The target is a STAS domain-containing protein from Bacteroidota, possibly a single domain of it.

Target sequence: MLEIEEFTKQDKLSLLFSGDLSVANTSEHQQQLLKAASKISHVHVKVANVENMDLSFLQLLFAWAQSMKRSGKNLTFDFLLGQEFERIFDESGFRQVFS

Starting nanobody (VHH), numbered sequentially along the chain: QVQLQESGGGLVQAGGSLRLSCAASGRTSSIIAMGWFRQAPGKEREFVAAVKLSDGRTYNADSVKGRFTISRDNAKNTVSLQMNSLKPEDTAVYYCAASEVFTDDEELYDYWGQGTQVTVSS

Structure prediction before any mutation:
Amino acid sequence: MLEIEEFTKQDKLSLLFSGDLSVANTSEHQQQLLKAASKISHVHVKVANVENMDLSFLQLLFAWAQSMKRSGKNLTFDFLLGQEFERIFDESGFRQVFS
Amino acid sequence: QVQLQESGGGLVQAGGSLRLSCAASGRTSSIIAMGWFRQAPGKEREFVAAVKLSDGRTYNADSVKGRFTISRDNAKNTVSLQMNSLKPEDTAVYYCAASEVFTDDEELYDYWGQGTQVTVSS
């Protein structure tokens, strides 16, 4: 699930990813990310309460994050993963990329 | 298709209170937030307050902070705006709106009510 919050007065975009973050939902998450407002300069991404996660999600998030950085956005990431998914995140090398 | 119906507007003395209500009907499953905007004569419409329907978190414009409280009743598909310590400058048409985003940006609100007049006399 992706929940989007945007507050123009604070110049802040907040994204919360939760639940099933796998290839089964990648197309839906991509569509939602395309709708995110582009006029905001500060973007915070949180990943929490994860029920499932695979490399397709991490690849999508990385590709989207790179696009936002090229557009001059300031991104911050907060990954609150359980033990099982922390191992996948660390072993894939993506933790370094999002820090 | 989402339909929004406001109620509770009227005339009130400065320092008084009013409670606005907004009922949502139709295909409401995609709605993440509901909010209130207002437009005074000759002014641009401005954000007042919003509530996230899933968890009840709220966000208020600075001009109404401490005086107005937005709340939800998911069982009735309604949102209310309690307006206290009303001032003449609060006089406006108040619009209920619904969005798939928890936001203060009127451009992201896809569904709008017809509005209810609030008049605050000095």
């Amino acid at each position: 699930m992706l929940e989007i919050e945007e507050f123009t007065k604070q110049d802040k975009l907040s994204l919360l990813f939760s639940g099933d973050l796998s290839v089964a939902n990648t197309s839906e998450h991509q569509q939602q990310l395309l709708k995110a407002a582009s006029k905001i300069s500060h973007v915070h991404v949180k990943v929490a309460n994860v029920e499932n996660m695979d490399l397709s999600f991490l690849q999508l998030l990385f590709a989207w994050a790179q696009s936002m950085k090229r557009s001059g956005k300031n991104l911050t990431f907060d990954f609150l993963l359980g033990q099982e998914f922390e191992r996948i995140f660390d072993e894939s090398g993506f933790r370094q990329v999002f820090s | 298709q989402v339909q929004l119906q406001e109620s509770g507007g009227g005339l009130v003395q400065a320092g008084g209170s009013l409670r606005l209500s907004c009922a949502a009907s139709g295909r409401t499953s995609s709605i993440i937030a509901m909010g209130w905007f207002r437009q005074a004569p000759g002014k641009e419409r401005e954000f007042v307050a919003a509530v996230k329907l899933s968890d009840g978190r709220t966000y208020n414009a600075d001009s109404v902070k401490g005086r107005f409280t937005i709340s939800r009743d998911n069982a009735k598909n309604t949102v209310s705006l309690q307006m206290n310590s009303l001032k003449p400058e609060d006089t406006a048409v108040y619009y209920c709106a619904a969005s798939e985003v928890f936001t203060d940006d009127e451009e992201l609100y896809d569904y709008w009510g017809q509005g209810t007049q609030v008049t605050v006399s000095s």

Every structure and binding effect described here comes from computation, and none has been measured.

## Trial 1: Position 32

Which direction does predicted binding move with I32F in the binder's CDR1?

Result: Upward. I32 has no steady contact with the target, whereas F32 lies against target E3. The larger ring probably reaches a surface that isoleucine cannot. This variant becomes the best design so far.

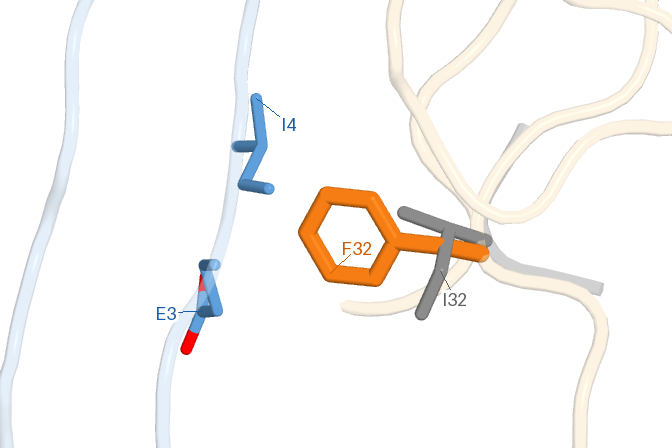
I32F beside target E3 and I4, with the old side chain gray, the new one orange and target residues blue. Each close-up shows one of several predicted models, with close polar atoms joined by dashes; only those that persist from model to model count as bonds in the text.

## Trial 2: Position 59

What is the computed verdict on Y59L in CDR2?

Result: Detrimental. Y59 rests against target F7 and Q10, but leucine keeps only F7. Binder D104 also loses its hydrogen bond to the backbone of target K9, so the smaller side chain may loosen neighboring contacts. Y59 stays.

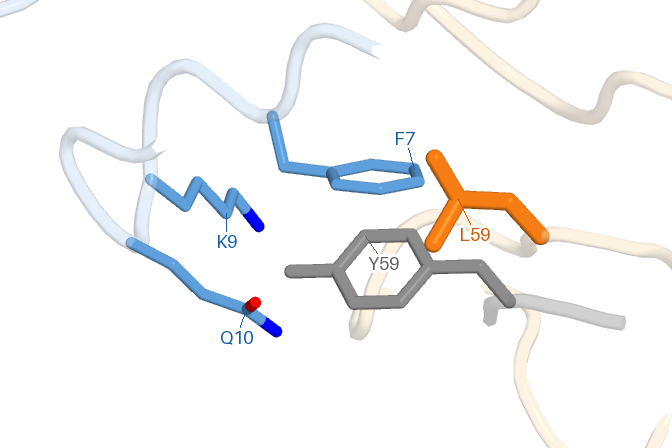
Y59L with target F7, K9 and Q10.

## Trial 3: Position 52

Could you say whether K52R, in CDR2, is predicted to improve or spoil binding?

Result: It is predicted to spoil it. K52 forms salt bridges with target E3 and E5, while arginine pairs only with E5. The charge is unchanged, so lysine's shape probably fits better between these glutamates. K52 is kept.

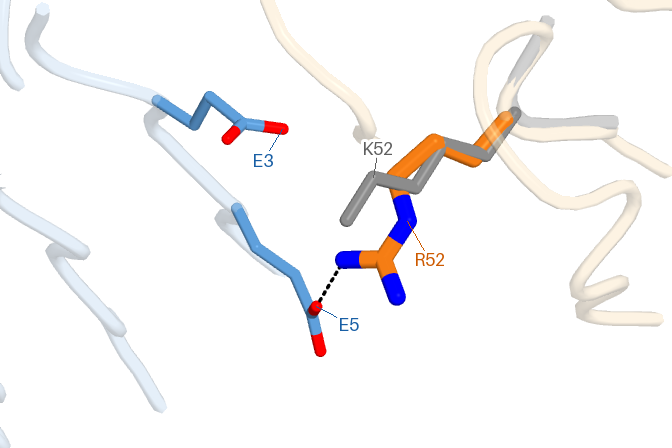
K52R with target E3 and E5.

## Trial 4: Position 103

Might the CDR3 variant T103K be expected to bind more poorly?

Result: Yes, far poorer binding is expected. T103 sits against target E6 and hydrogen-bonds to its backbone. With lysine, no reliable complex is modelled. A positive charge near a glutamate looks attractive, but a long side chain probably cannot replace threonine's short-range backbone bond. The mutation is dropped.

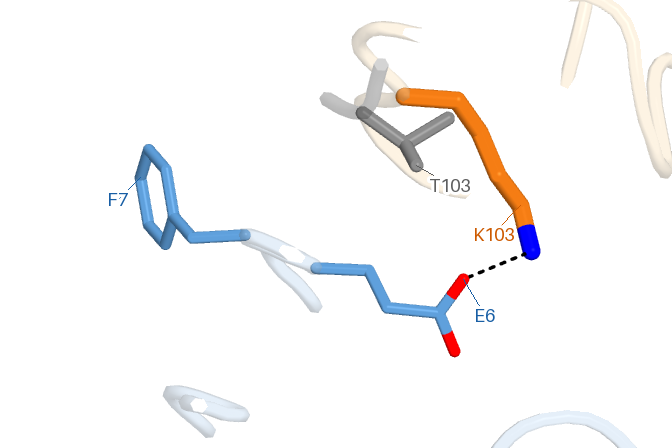
T103K with target E6 and F7.

## Trial 5: Positions 100, 103 and 108

Would E100D/T103D/L108F, all in CDR3, make the binder better?

Result: Probably not; it looks far worse in the prediction. In the best design so far, E100 forms a salt bridge with target K35, T103 bonds to the backbone of target E6, and L108 only grazes E6. The variant has no dependable binding position and is discarded. D103 might repel E6, but the mutations cannot be judged separately.

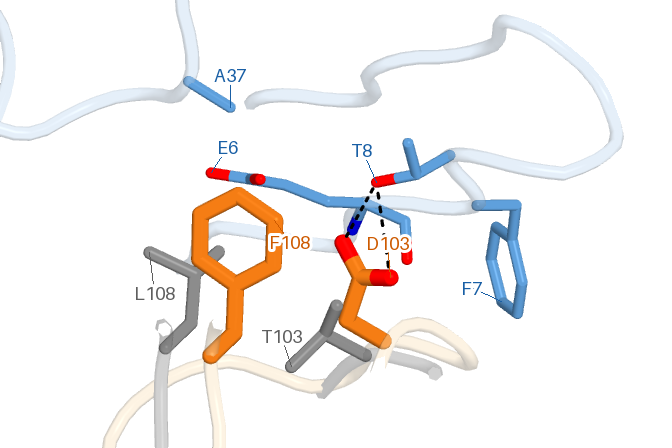
T103D and L108F with target E6, F7, T8 and A37.

## Trial 6: Positions 102, 104 and 108

Is predicted binding lost with F102I/D104W/L108F in CDR3?

Result: Yes, it declines sharply. F102 pairs its backbone with target I4 and E6, like an added strand, and packs against E5 and F7. D104 hydrogen-bonds to target T8 and the backbone of T8 and K9. Changing these along with L108 leaves the placement uncertain, with no single mutation clearly responsible. None is kept.

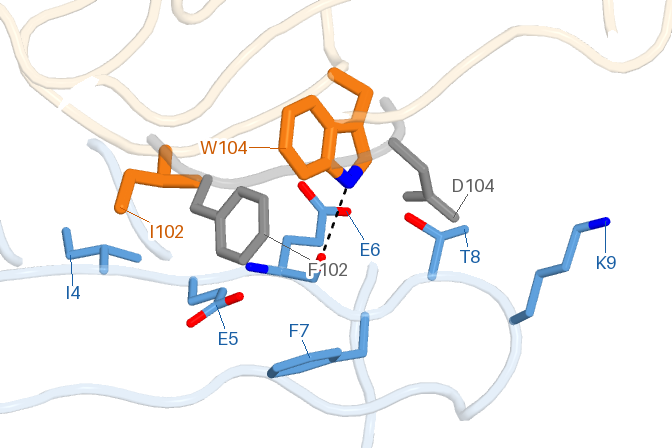
F102I and D104W along target I4 through K9.

## Trial 7: Positions 54, 107 and 108

Which way does modelled binding move with S54Y/E107D/L108D, spanning CDR2 and CDR3?

Result: Steeply downward. Binder S54, E107 and L108 merely brush target E3, K39 and E6, respectively, so lost contacts hardly explain why no convincing complex forms. Repulsion between D108 and target E6 is one untested possibility. The set is rejected.

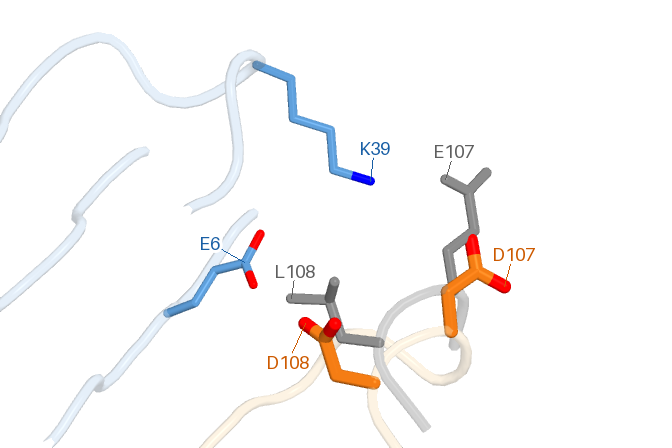
L108D and E107D with target E6 and K39.

## Trial 8: Positions 59, 103 and 108

What is the predicted verdict on Y59M/T103W/L108Y?

Result: Strongly detrimental. The mutations remove Y59's ring from target F7 and Q10, and put large aromatics at binder positions beside target E6. No trustworthy arrangement emerges. Crowding and the loss of T103's hydroxyl are plausible causes, though neither is isolated. The best design so far stands.

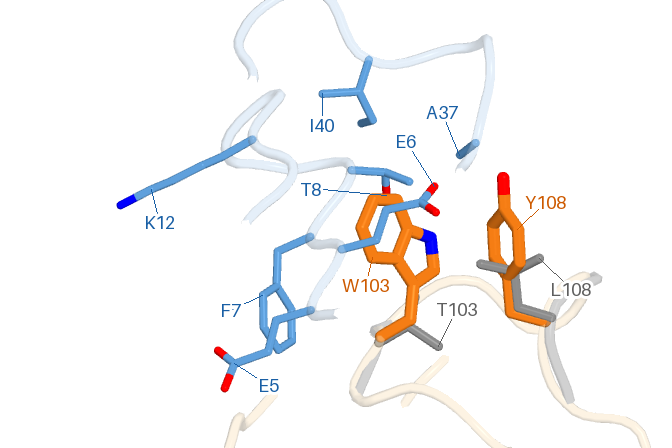
T103W and L108Y, laid onto the earlier design's pose, near target E6, F7, T8 and A37.

## Trial 9: Position 104

Could you tell me whether D104W alone is expected to improve or spoil binding?

Result: It is expected to spoil it badly, leaving no reliable complex. D104 lies against target F7 and T8 and bonds to the backbone of T8 and K9, where the strand gives way to a helix. Aspartate is well suited to capping exposed backbone NH groups, which tryptophan cannot do. This mutation could by itself account for trial 6. D104 stays.

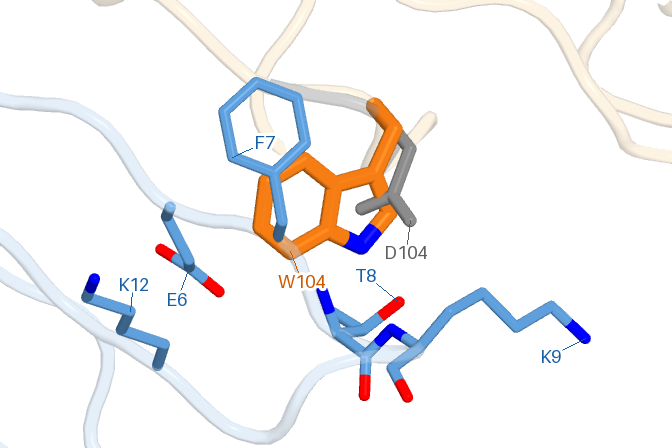
D104W, laid onto the earlier design's pose, near target F7, T8 and K9.

## Trial 10: Positions 59, 104 and 105

Might Y59F/D104K/D105T be expected to bind more poorly?

Result: Yes, much more poorly; the model cannot place it with confidence. F59 retains a ring, but K104 lacks the carboxylate that suits target T8 and K9. T105 replaces an aspartate that pairs with target K39 yet sits close to the negative E6. Trial 9 makes position 104 a suspect, without proving it. All are discarded.

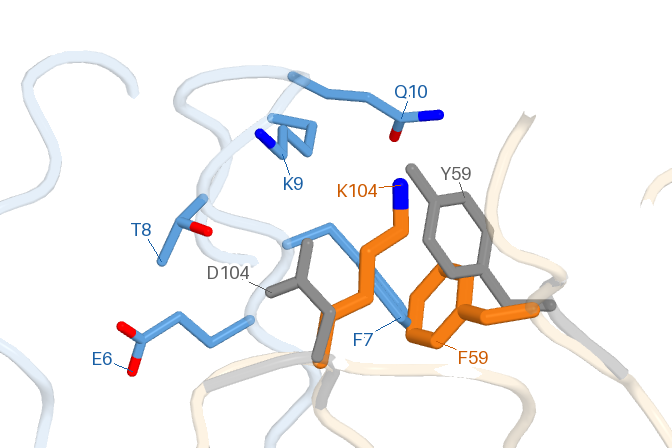
D104K and Y59F, laid onto the earlier design's pose, near target F7, T8, K9 and Q10.

## Trial 11: Positions 54, 101 and 108

Would S54R/V101I/L108R make the binder better?

Result: Probably, yes, according to the prediction. Where S54 scarcely reached target E3, R54 forms a salt bridge with it and packs against M1. I101 meets target I4, as valine did. R108 turns a glancing contact with target E6 into a salt bridge and hydrogen-bonds to the backbone of K35 and A37. Binder T103 also gains a bond to the E6 side chain.

Positive charges seem to suit this acidic strand, though the credit cannot be divided. The combination joins F32 in the best design so far.

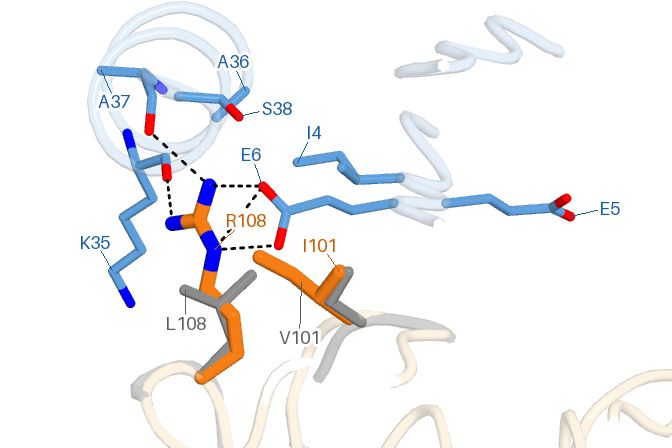
L108R and V101I with target I4, E6, K35 and A37.

## Trial 12: Position 103

Is modelled binding lost with T103N?

Result: Yes, it falls steeply, and no credible complex remains. T103 now bonds to both the backbone and side chain of target E6. Asparagine is polar too, so this result and T103K suggest that threonine's exact hydroxyl placement and branched shape matter. T103 is retained.

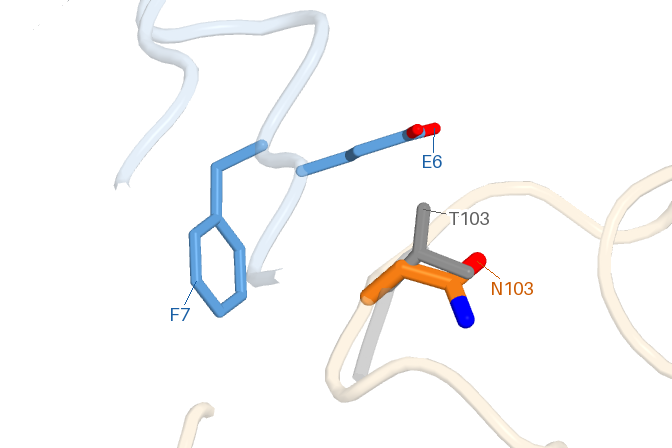
T103N with target E6 and F7.

## Trial 13: Position 105

Which direction does computed binding move with D105N in CDR3?

Result: Upward. In the best design so far, D105 packs against target T8 with its negative charge close to target E6. N105 keeps the T8 contact and hydrogen-bonds to E6, apparently trading repulsion for attraction at nearly the same size. The mutation is carried forward.

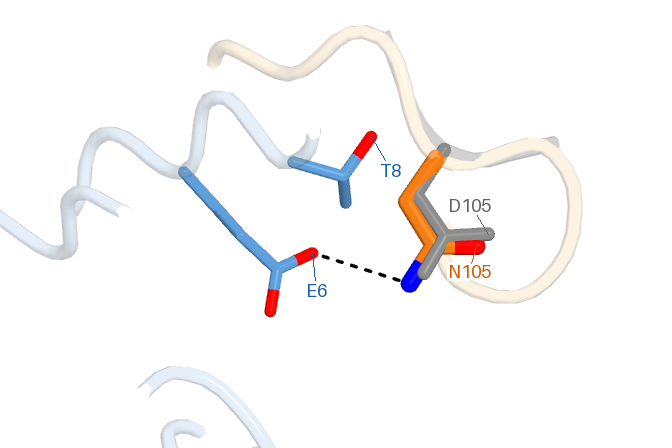
D105N with target E6 and T8.

## Trial 14: Position 101

What is the modelled verdict on I101K in CDR3?

Result: Strongly detrimental. Lysine still touches target I4, as isoleucine does, but binder E100 loses its salt bridge with target K35. A charge probably fits poorly against hydrophobic I4 and may disturb the neighboring pair. I101 stays.

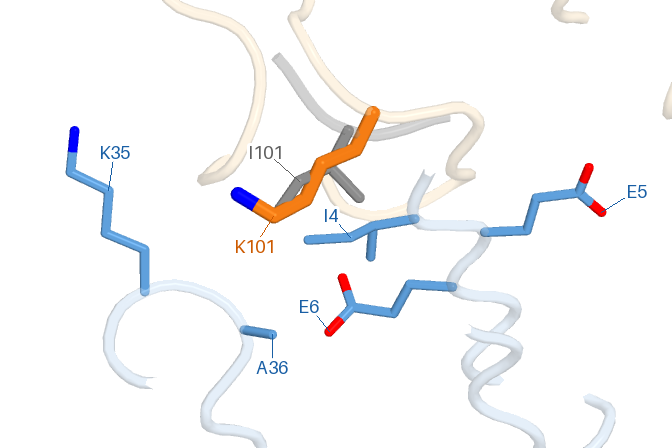
I101K with target I4, E6 and K35.

## Trial 15: Position 100

Could you say whether E100Q, in CDR3, is predicted to improve or spoil binding?

Result: It seems to do neither. The salt bridge from E100 to target K35 becomes a hydrogen bond from Q100. A neutral polar partner appears sufficient, which suggests that losing the charge pair is not the whole explanation for I101K. The best design so far keeps E100.

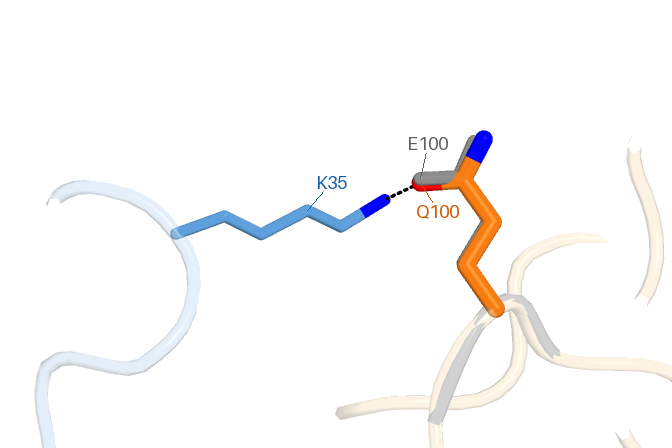
E100Q with target K35.

## Trial 16: Positions 101, 102 and 105

Might I101Y/F102Y/N105L be expected to bind more poorly?

Result: Yes, far poorer binding is expected, with no well-defined complex. The tyrosines add bulk where the binder meets target I4 through F7, and leucine cannot reproduce N105's hydrogen bond to target E6. Any of these could contribute, and none is kept.

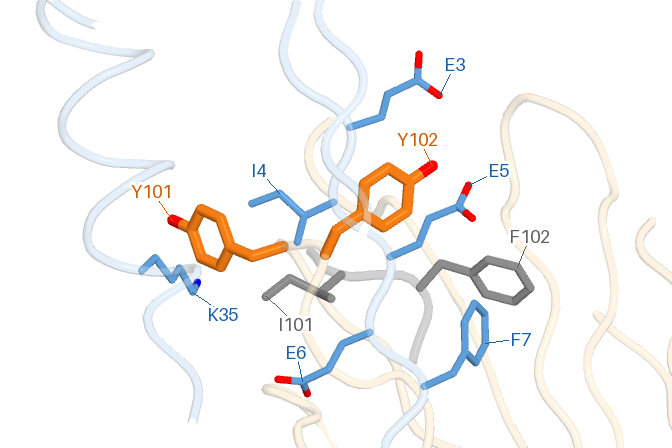
F102Y and I101Y, laid onto the earlier design's pose, along target E3 through F7 and near K35.

## What the predictions favor

The best design overall comes from trial 13 and carries I32F/S54R/V101I/D105N/L108R. It is predicted to bind far better than the starting nanobody, with a confidently modelled interface.

Final sequence: QVQLQESGGGLVQAGGSLRLSCAASGRTSSIFAMGWFRQAPGKEREFVAAVKLRDGRTYNADSVKGRFTISRDNAKNTVSLQMNSLKPEDTAVYYCAASEIFTDNEERYDYWGQGTQVTVSS

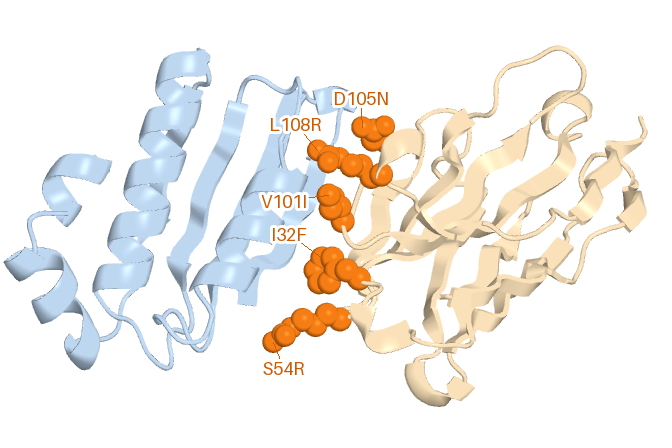
The whole final complex, with the target pale blue, the binder pale orange and side chains that differ from the start as orange spheres.

The predictions favor a CDR3 that runs along the target's N-terminal strand. Binder F102 pairs with the backbone of target I4 and E6, T103 grips E6, and D104 bonds to the backbone of E6, T8 and K9. Threonine at 103 and aspartate at 104 look especially important, since every variant replacing either fares far worse. F102 is never tested alone.

Around this core, the target's glutamates favor positive or neutral polar partners: binder K52 for E3 and E5, R57 for E5, and N105 and R108 for E6. R108 also reaches the backbone of target K35, A36 and A37. Binder R54 packs against target M1, though its salt bridge with E3 is absent from the final model.

Packing favors aromatics at binder positions 32 and 59, against target E3 and F7, and a branched hydrophobic residue at 101, against I4. Target K35 accepts either glutamate or glutamine at binder position 100.

The predictions argue against a negative charge at binder position 105, lysine at 101 and leucine at 59. They also caution against assuming that similar residues are interchangeable, as K52R and T103N show.